# Designing an antibody against a DUF1292 protein

The target is a DUF1292 domain-containing protein from Bacillota. Its site combines an acidic helical face, studded with hydrophobic side chains, with a loop and neighboring strands. The binder is an antibody Fv, numbered sequentially along each chain. Every structure and outcome here is computed rather than measured.

Target sequence: MEFSKVATEMNTRIENGEQETVEIELDHGEIVNCAIMIVLTVNDKDYIVLLPLDKNGQNHDGNVWFYEFIWDGSDKEPELGYISDDAEYEAVSEAFDLYLDDVEFDELVELPEEGLDGEE

Starting design: VH: QVQLVQSGAEMKKPGSSVKVSCKASGGGFNRHRIDWVRQAPGQGLEWMGGINTRRGKIKYAEKFQGRLTITADRATNTAYMELSSLRFEDTAIYYCARLQRKRSSLYKEQYWGQGTLVTVSS VL: DIVMTQSPLSLPVTPGEPASISCRSNQSINHPLIGYNFNWYLQRPGQSPQVLIYFVFIQAPGVPDRFSGSGSGTDFTLKISRVEAEDVGVYYCMQRTRRERTFGPGTKVDIK

In silico complex, binder last:
């Protein structure tokens, strides 16, 4: 997966703990605190992946939310947009599923750098 | 409903090889992710390796590196494992398990084959 | 390598009473992106393993509400609120988050 420059910058901040959560206001006024997981680039647009949290900071069903991620890399706060097009939403969902599968698979056994073939 | 059907039981001599198949039935492979797990008589479960056929990547547990070969055939929705240089302690039930991520979720559902008994004896 | 241990290894139970199984890893299995990809499995006599609990506490489809999971870090627990005769078998924990997938040694649950 190729990430935009903006997505790469935000993901670095997320990995460094500089951006951890964001609050989302739902249509009926409820405020949901969300962990920020990653910013993805899909079809030349950026999307933020959020994990909604309960009052204890936990998520119990594993389901994530997707929003359009609009940021120019400046000091201004990013804007989050609703994804109204179903085909766009599905493309983002598939990209996220594939990315997670790859991350999980890559975390499986790594060959020892020092010992596999007798090299240091 | 997804169902994984494995090839039948095998009787093998030490030093030989065994190839076990695992075919999806009643549904397609989702991204062709298959894990192989074995269970020796009276023992617990042991992960052997897995294949991500979408990316062309295969991972083996260190214990099986060099003896285990995992492959997949997308045309037939079938995964294979081949274990060479068989020993008596390789007597076990060999399972395949298919991993399928739920949409927009952190979780994967798992579907298990019925198991294939491989007996290694003189 | 991540080593999973279970306690007890053998658990005789009386139908209608609660049961509890512990699983421990030798190091944290938390993944920064994935979280705790930690499952519980039941293998009934003569059957393939089946998943009971995903991600520490999420019940797999069709699993009765009497099964629940909890834990974090290195310590995880499976509870059965009221044991039934159909619950006999070997219970395994397994981590999928880091390095090799590793199973615990199993806890054999039998009726007294």
């Amino acid at each position: 997966m190729e990430f935009s420059k903006v997505a790469t910058e935000m993901n670095t901040r997320i990995e460094n703990g500089e951006q951890e959560t964001v609050e989302i206001e739902l249509d009926h006024g409820e405020i949901v605190n969300c962990a920020i997981m990653i910013v993805l680039t899909v079809n030349d647009k950026d999307y933020i992946v959020l994990l909604p949290l309960d009052k204890n900071g936990q998520n119990h069903d594993g389901n994530v939310w997707f929003y359009e991620f609009i940021w120019d890399g400046s000091d201004k706060e990013p804007e989050l947009g609703y994804i109204s097009d179903d085909a766009e939403y599905e493309a983002v969902s598939e990209a996220f599923d594939l990315y997670l599968d790859d991350v999980e698979f890559d975390e499986l056994v790594e060959l020892p750098e020092e010992g596999l073939d007798g090299e240091e | 409903q997804v169902q994984l059907v494995q090839s039948g039981a095998e009787m093998k001599k030490p030093g030989s090889s065994v190839k076990v198949s695992c075919k999806a039935s009643g549904g397609g492979f989702n991204r062709h992710r298959i894990d192989w797990v074995r269970q020796a008589p009276g023992q617990g479960l042991e992960w052997m390796g897995g294949i991500n056929t979408r990316r062309g990547k295969i991972k083996y547990a260190e214990k099986f590196q060099g003896r285990l070969t995992i492959t997949a055939d997308r045309a037939t929705n079938t995964a294979y494992m081949e274990l060479s240089s068989l020993r008596f302690e390789d007597t076990a039930i060999y399972y395949c398990a298919r991993l399928q991520r739920k949409r927009s979720s952190l979780y994967k559902e798992q579907y298990w084959g019925q198991g294939t008994l491989v007996t290694v004896s003189s | 390598d991540i080593v999973m241990t279970q306690s007890p290894l053998s658990l005789p139970v009386t139908p209608g009473e609660p049961a509890s199984i512990s699983c421990r890893s030798n190091q944290s299995i938390n993944h920064p992106l994935i979280g705790y990809n930690f499952n519980w499995y039941l293998q009934r006599p003569g059957q393939s393993p089946q998943v009971l609990i995903y991600f520490v506490f999420i019940q797999a489809p069709g699993v009765p509400d009497r099964f629940s999971g909890s834990g974090s870090g290195t310590d995880f627990t499976l509870k059965i609120s009221r044991v039934e005769a159909e619950d006999v078998g070997v219970y395994y924990c397994m981590q999928r988050t880091r390095r090799e997938r590793t199973f615990g040694p199993g806890t054999k649950v039998d009726i007294k």

Each trial is compared with the parent sequence, the best design so far.

## Trial 1

What does heavy-chain R54Y/S104W do?

Predicted affinity falls sharply. In the parent sequence, heavy-chain Arg54 forms a salt bridge with target Asp102, and heavy-chain Ser104 nestles against target Val64, Phe66 and Ser93. The variant has no reliable pose, so lost charge and added bulk are only possible causes.

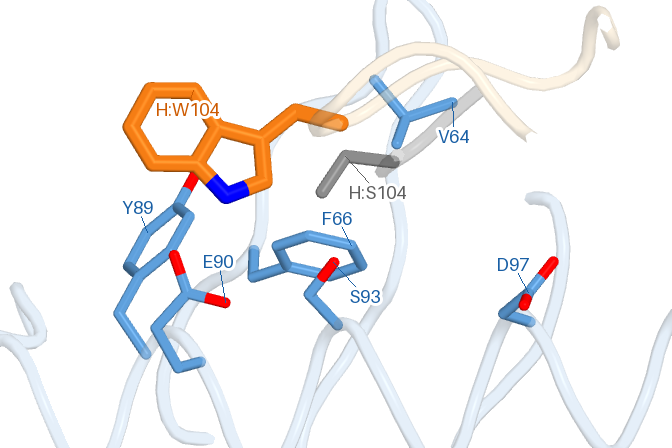
Heavy-chain S104W near target Val64, Phe66 and Ser93, with the old side chain gray, the new one orange and target residues blue. Throughout, dashed lines are the polar contacts of just the one model drawn; the discussion ignores those that don't recur across predictions.

## Trial 2

How does heavy-chain R54Y/S104T fare?

Predicted affinity is lower, again without a dependable pose. The decline is smaller than with tryptophan, suggesting that size matters at heavy-chain 104. Either threonine's branch or the loss of heavy-chain Arg54 could explain the remaining penalty.

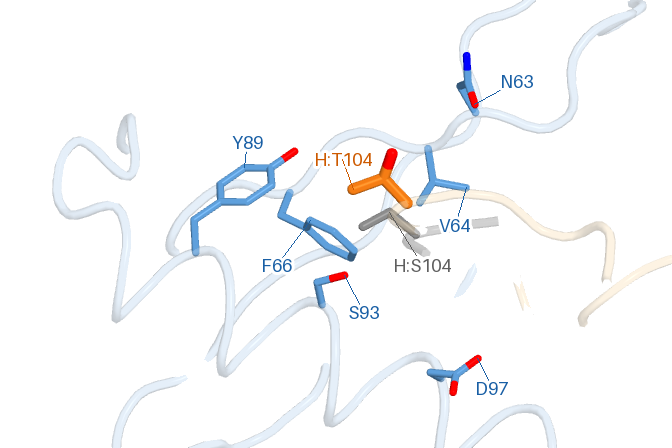
Heavy-chain S104T near target Val64, Phe66 and Tyr89.

## Trial 3

What follows from heavy-chain N52S with light-chain R101N?

Predicted affinity rises, and this becomes the parent sequence. Heavy-chain Ser52 lies against target Phe105, as asparagine did, while light-chain Asn101 gives up arginine's contact with target Leu108. The pose shifts and may fit better overall, but neither substitution can be credited alone.

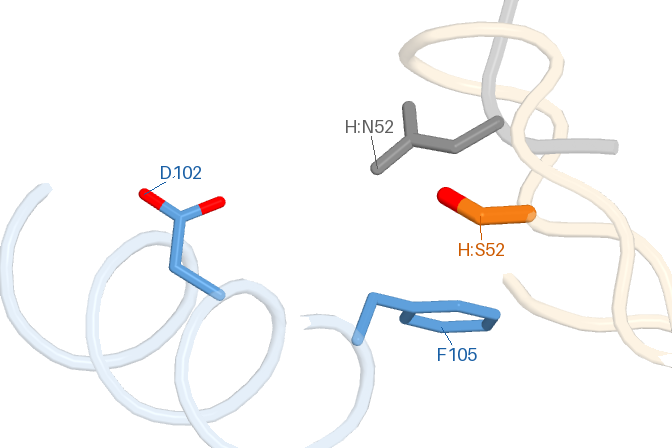
Heavy-chain N52S near target Asp102 and Phe105.

## Trial 4

What is the effect of heavy-chain R103G/S104G?

Predicted affinity is about the same, so the parent sequence stays. Heavy-chain Arg103's salt bridges to target Asp86 and Glu90 disappear, as does heavy-chain Ser104's hydrogen bond to target Tyr89. The glycine at 104 keeps the backbone hydrogen bonds to target Val64 and Ser93, which may matter more than these side chains.

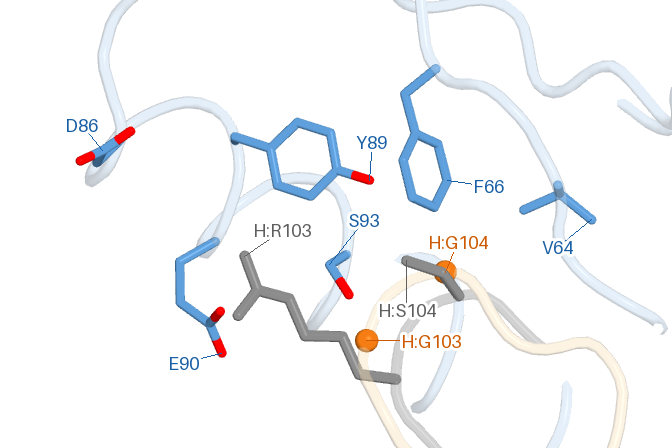
Heavy-chain R103G/S104G near target Val64, Asp86, Tyr89, Glu90 and Ser93.

## Trial 5

What does light-chain T97S do?

Predicted affinity holds steady, and the substitution is not kept. Threonine has no lasting target contact, and serine only grazes target Glu107. Although the pose shifts, the missing methyl group seems unimportant at this edge of the interface.

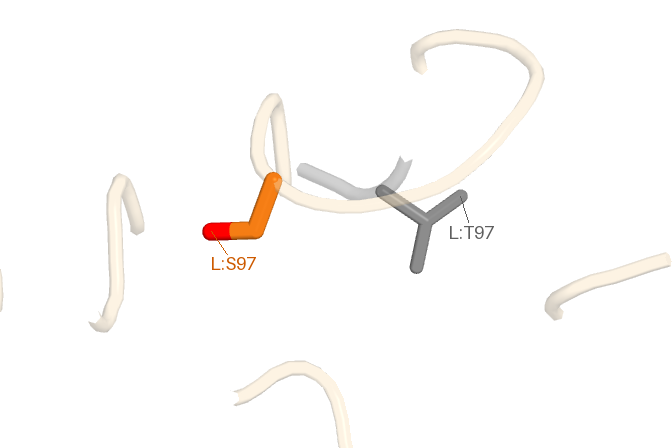
Light-chain T97S, with no target residue close enough to draw.

## Trial 6

How does heavy-chain R101E with light-chain I58R fare?

The pair is computed to be strongly unfavorable and yields no reliable pose. In the parent sequence, heavy-chain Arg101 forms a salt bridge with target Asp97, so glutamate there could be repelled. Light-chain Ile58 rests on target His60, Asp61 and Gly62, where a long arginine may fit poorly. Their effects cannot be separated.

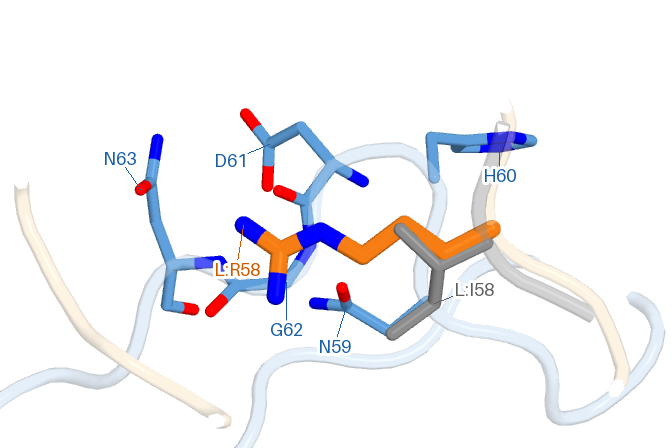
Light-chain I58R laid onto the earlier pose, near target His60, Asp61 and Gly62.

## Trial 7

What happens with heavy-chain Y107D?

This substitution is predicted to weaken binding. Tyrosine rests against target Gly62, whereas aspartate finds no stable contact and the binder adopts a different pose. Losing the ring and adding negative charge near an acidic target could both contribute.

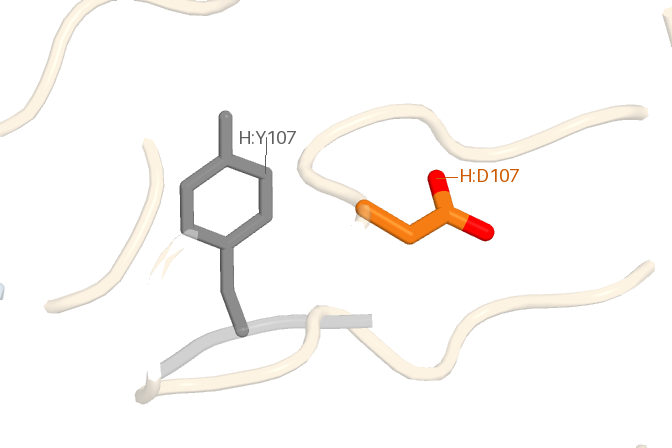
Heavy-chain Y107D, with the old binder laid onto the new pose and no target residue close enough to draw.

## Trial 8

What does heavy-chain S104L do?

Predicted affinity is far lower. Leucine keeps the backbone bond to target Val64 and packs against target Phe66 and Tyr89, but loses the hydrogen bonds to Tyr89 and Ser93. The pose shifts, bringing some new contacts but costing heavy-chain Arg54 its salt bridge to target Asp97. Since glycine was tolerated in trial 4, excess bulk is a likelier cause than the missing hydroxyl.

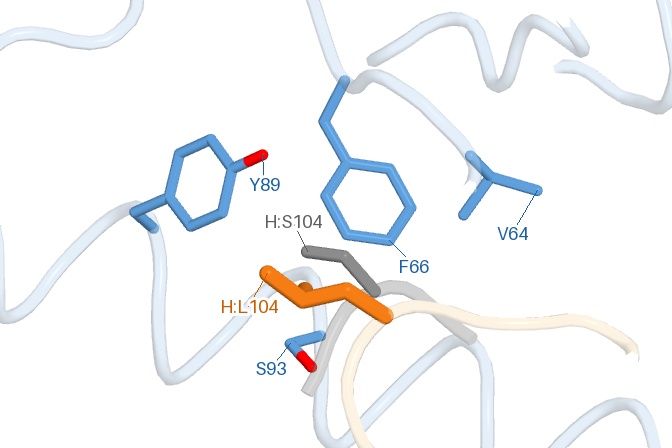
Heavy-chain S104L near target Val64, Phe66, Tyr89 and Ser93.

## Trial 9

What is the effect of heavy-chain S105K?

Predicted affinity rises sharply, giving a new parent sequence. Serine only brushes target Gly62, Val64 and Phe96, while lysine hydrogen-bonds to target Asn63. Elsewhere, heavy-chain Arg55 gains contact with target Leu98. Lysine's reach and positive charge plausibly suit this loop, which also carries target Asp61.

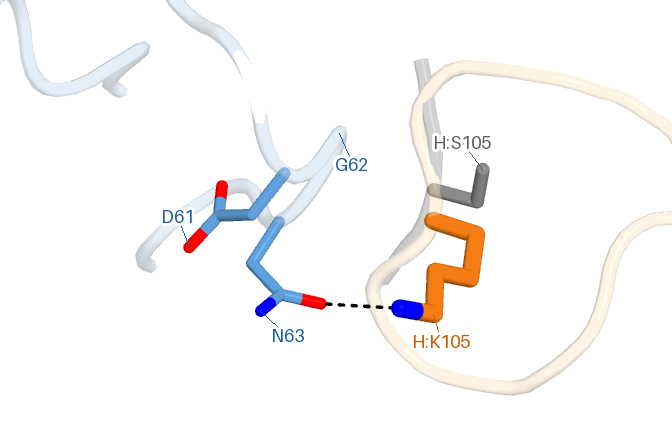
Heavy-chain S105K near target Asp61, Gly62 and Asn63.

## Trial 10

How does light-chain I34Y/I58A fare?

Predicted affinity hardly moves, and neither substitution is kept. Light-chain Tyr34 only skims target Met37 and Leu100, against which isoleucine packed. Light-chain Ala58 retains contact with target Asp61 but loses His60 and Gly62. Neither isoleucine appears essential.

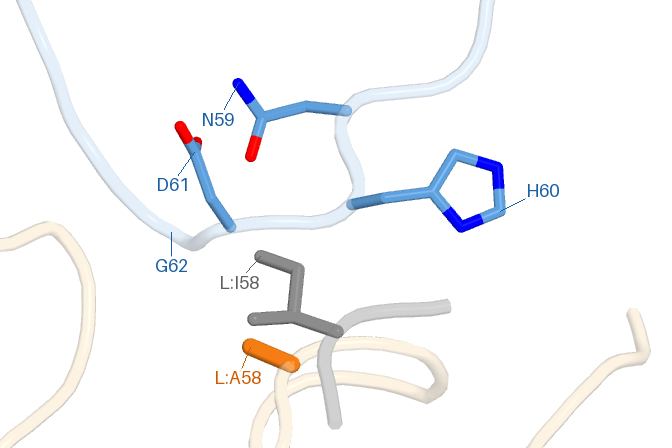
Light-chain I58A near target His60, Asp61 and Gly62.

## Trial 11

What follows from heavy-chain R101P with light-chain R99Y?

The pair is computed to be neutral, so the parent sequence stands. Heavy-chain Pro101 still touches target Asp97 but loses the salt bridge and the contact with target Leu100. Light-chain 99 goes from grazing target Glu107 to having no persistent contact. Positive charge seems dispensable at both positions.

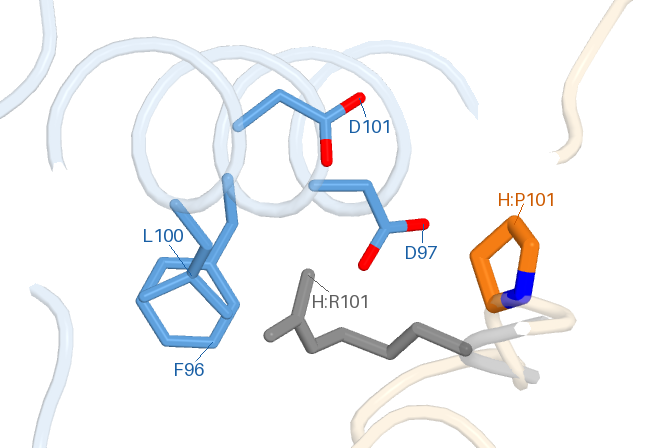
Heavy-chain R101P near target Asp97 and Leu100.

## Trial 12

What does heavy-chain R101Y with light-chain F57Y do?

The pair is predicted to strengthen binding and becomes the parent sequence. Heavy-chain Tyr101 trades the salt bridge with target Asp97 for hydrogen bonds to target Glu90 and Ser93, laying its ring along Ser93, Glu94 and Asp97. Light-chain Tyr57 keeps phenylalanine's contact with target Gln58 and adds packing and a backbone hydrogen bond with target His60. Either tyrosine could supply the gain.

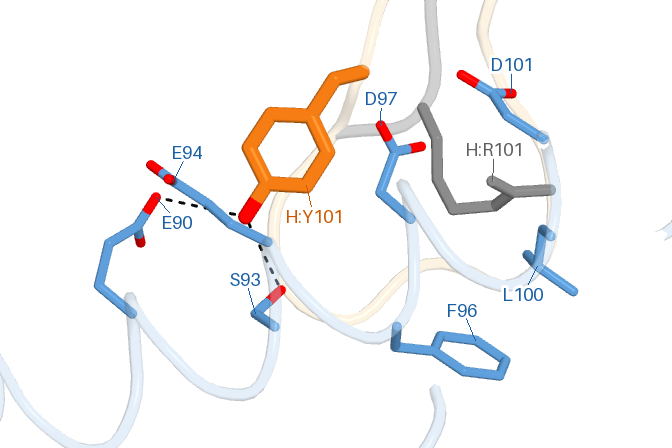
Heavy-chain R101Y near target Glu90, Ser93, Glu94 and Asp97.

## Trial 13

What happens with heavy-chain R55V and light-chain R98K?

Predicted affinity is essentially unchanged, and the pair is set aside. Heavy-chain Val55 loses the salt bridge to target Asp102 but packs against target Leu98, Asp101 and Phe105. Light-chain Lys98 rests on target Leu108, whereas arginine only brushed Leu111 and Leu116. New packing may offset the lost charge.

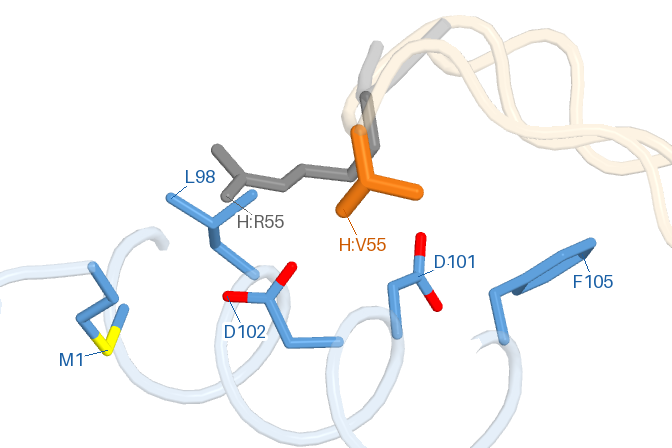
Heavy-chain R55V near target Leu98, Asp101, Asp102 and Phe105.

## Trial 14

How does light-chain Y57W/R96N fare?

Predicted affinity falls. Light-chain Trp57 keeps the backbone bond to target His60, but its packing moves from His60 to Asn59. Light-chain Asn96 loses arginine's salt bridge to target Glu104, although heavy-chain Lys108 picks one up. Heavy-chain Tyr101 also exchanges target Glu90 and Ser93 for Asp101. Either substitution could drive this rearrangement.

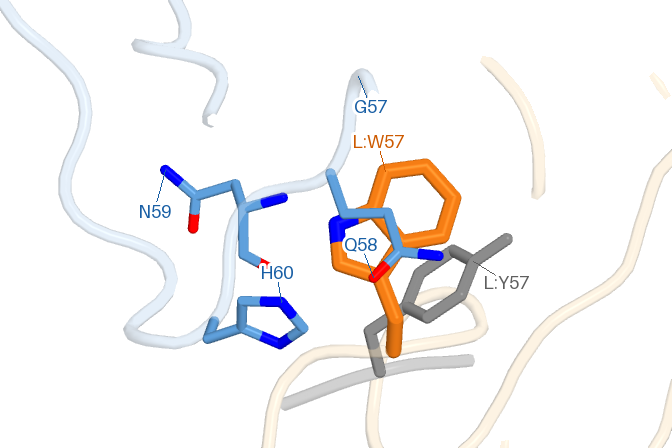
Light-chain Y57W near target Gln58, Asn59 and His60.

## Trial 15

What is the effect of heavy-chain I58F?

Predicted affinity is level with that of the parent sequence, which is retained. Both side chains make only glancing contact with target Phe105, so the ring seems to have little to engage.

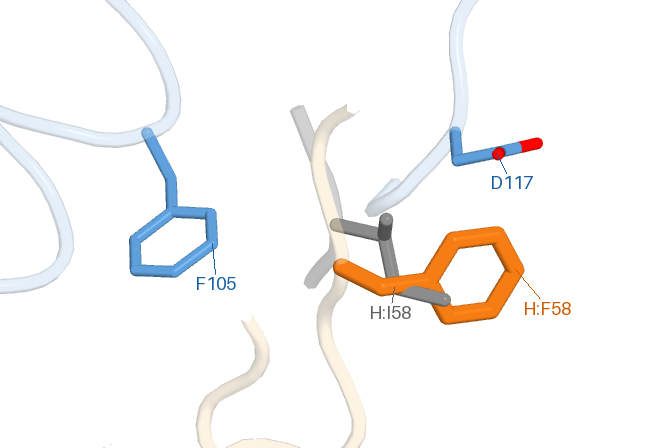
Heavy-chain I58F near target Phe105 and Asp117.

## Trial 16

What does light-chain Y57S do?

The substitution is computed to be neutral and is not kept. Serine loses the ring's packing on target Gln58 and His60, but keeps the backbone bond to His60 and hydrogen-bonds to the backbone of target Asn59. Polar contacts can apparently stand in for a ring here.

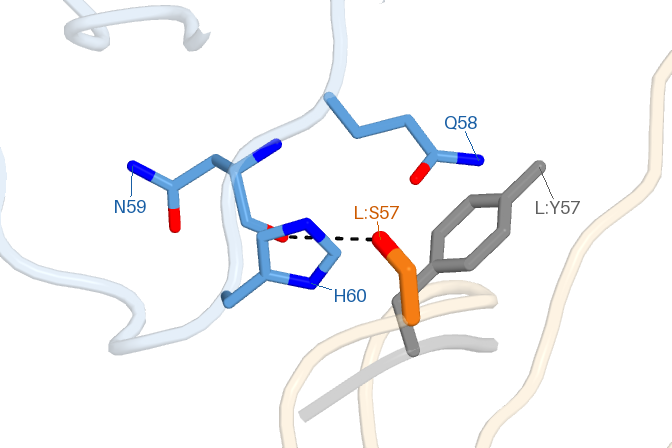
Light-chain Y57S near target Gln58, Asn59 and His60.

## The resulting design

The best design comes from trial 12 and carries heavy-chain N52S/R101Y/S105K and light-chain F57Y/R101N. Its predicted affinity is far higher than the starting design's, and its interface is modelled with confidence. In this complex, heavy-chain Ser52 hydrogen-bonds to target Asp101, and light-chain Asn101 to target Glu104.

Final design: VH: QVQLVQSGAEMKKPGSSVKVSCKASGGGFNRHRIDWVRQAPGQGLEWMGGISTRRGKIKYAEKFQGRLTITADRATNTAYMELSSLRFEDTAIYYCARLQYKRSKLYKEQYWGQGTLVTVSS VL: DIVMTQSPLSLPVTPGEPASISCRSNQSINHPLIGYNFNWYLQRPGQSPQVLIYFVYIQAPGVPDRFSGSGSGTDFTLKISRVEAEDVGVYYCMQRTRRENTFGPGTKVDIK

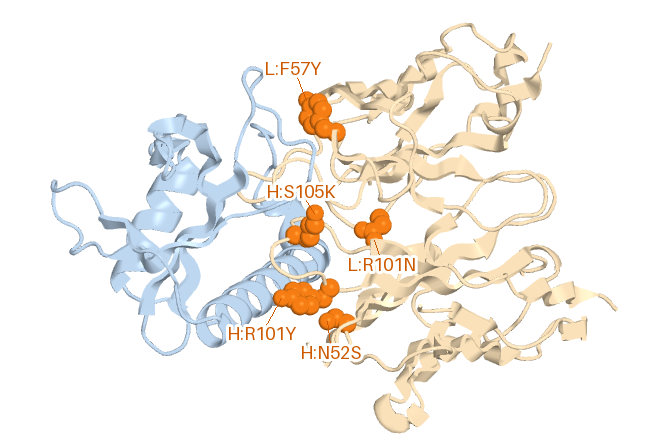
The final complex, with the target pale blue, the binder pale orange and side chains that differ from the start as orange spheres.

## What this target wants from a binder

The predictions favor a heavy-chain CDR3 that spans the target's loop and acidic helix. Within it, they favor a small residue at 104, bonded through its backbone to target Val64 and Ser93, and lysine at 105 reaching target Asn63. Tyrosine suits 107 and, on evidence from a paired substitution, 101. Heavy-chain Leu106, never varied, supplies hydrophobic packing against target Met37 and Leu51.

Around this core, the modelled interface pairs heavy-chain Arg31, Arg33, Arg54, Lys57 and Lys108 and light-chain Arg96 with the target's acidic side chains. Not every salt bridge appears necessary, since variants lacking heavy-chain Arg55 or Arg103 hold their predicted affinity. Light-chain 57 accepts tyrosine or serine against the target loop.

The predictions argue most clearly against bulk at heavy-chain 104 and aspartate at heavy-chain 107. Heavy-chain R54Y and R101E and light-chain I58R, Y57W and R96N also call for caution, though each appears only in unfavorable pairs.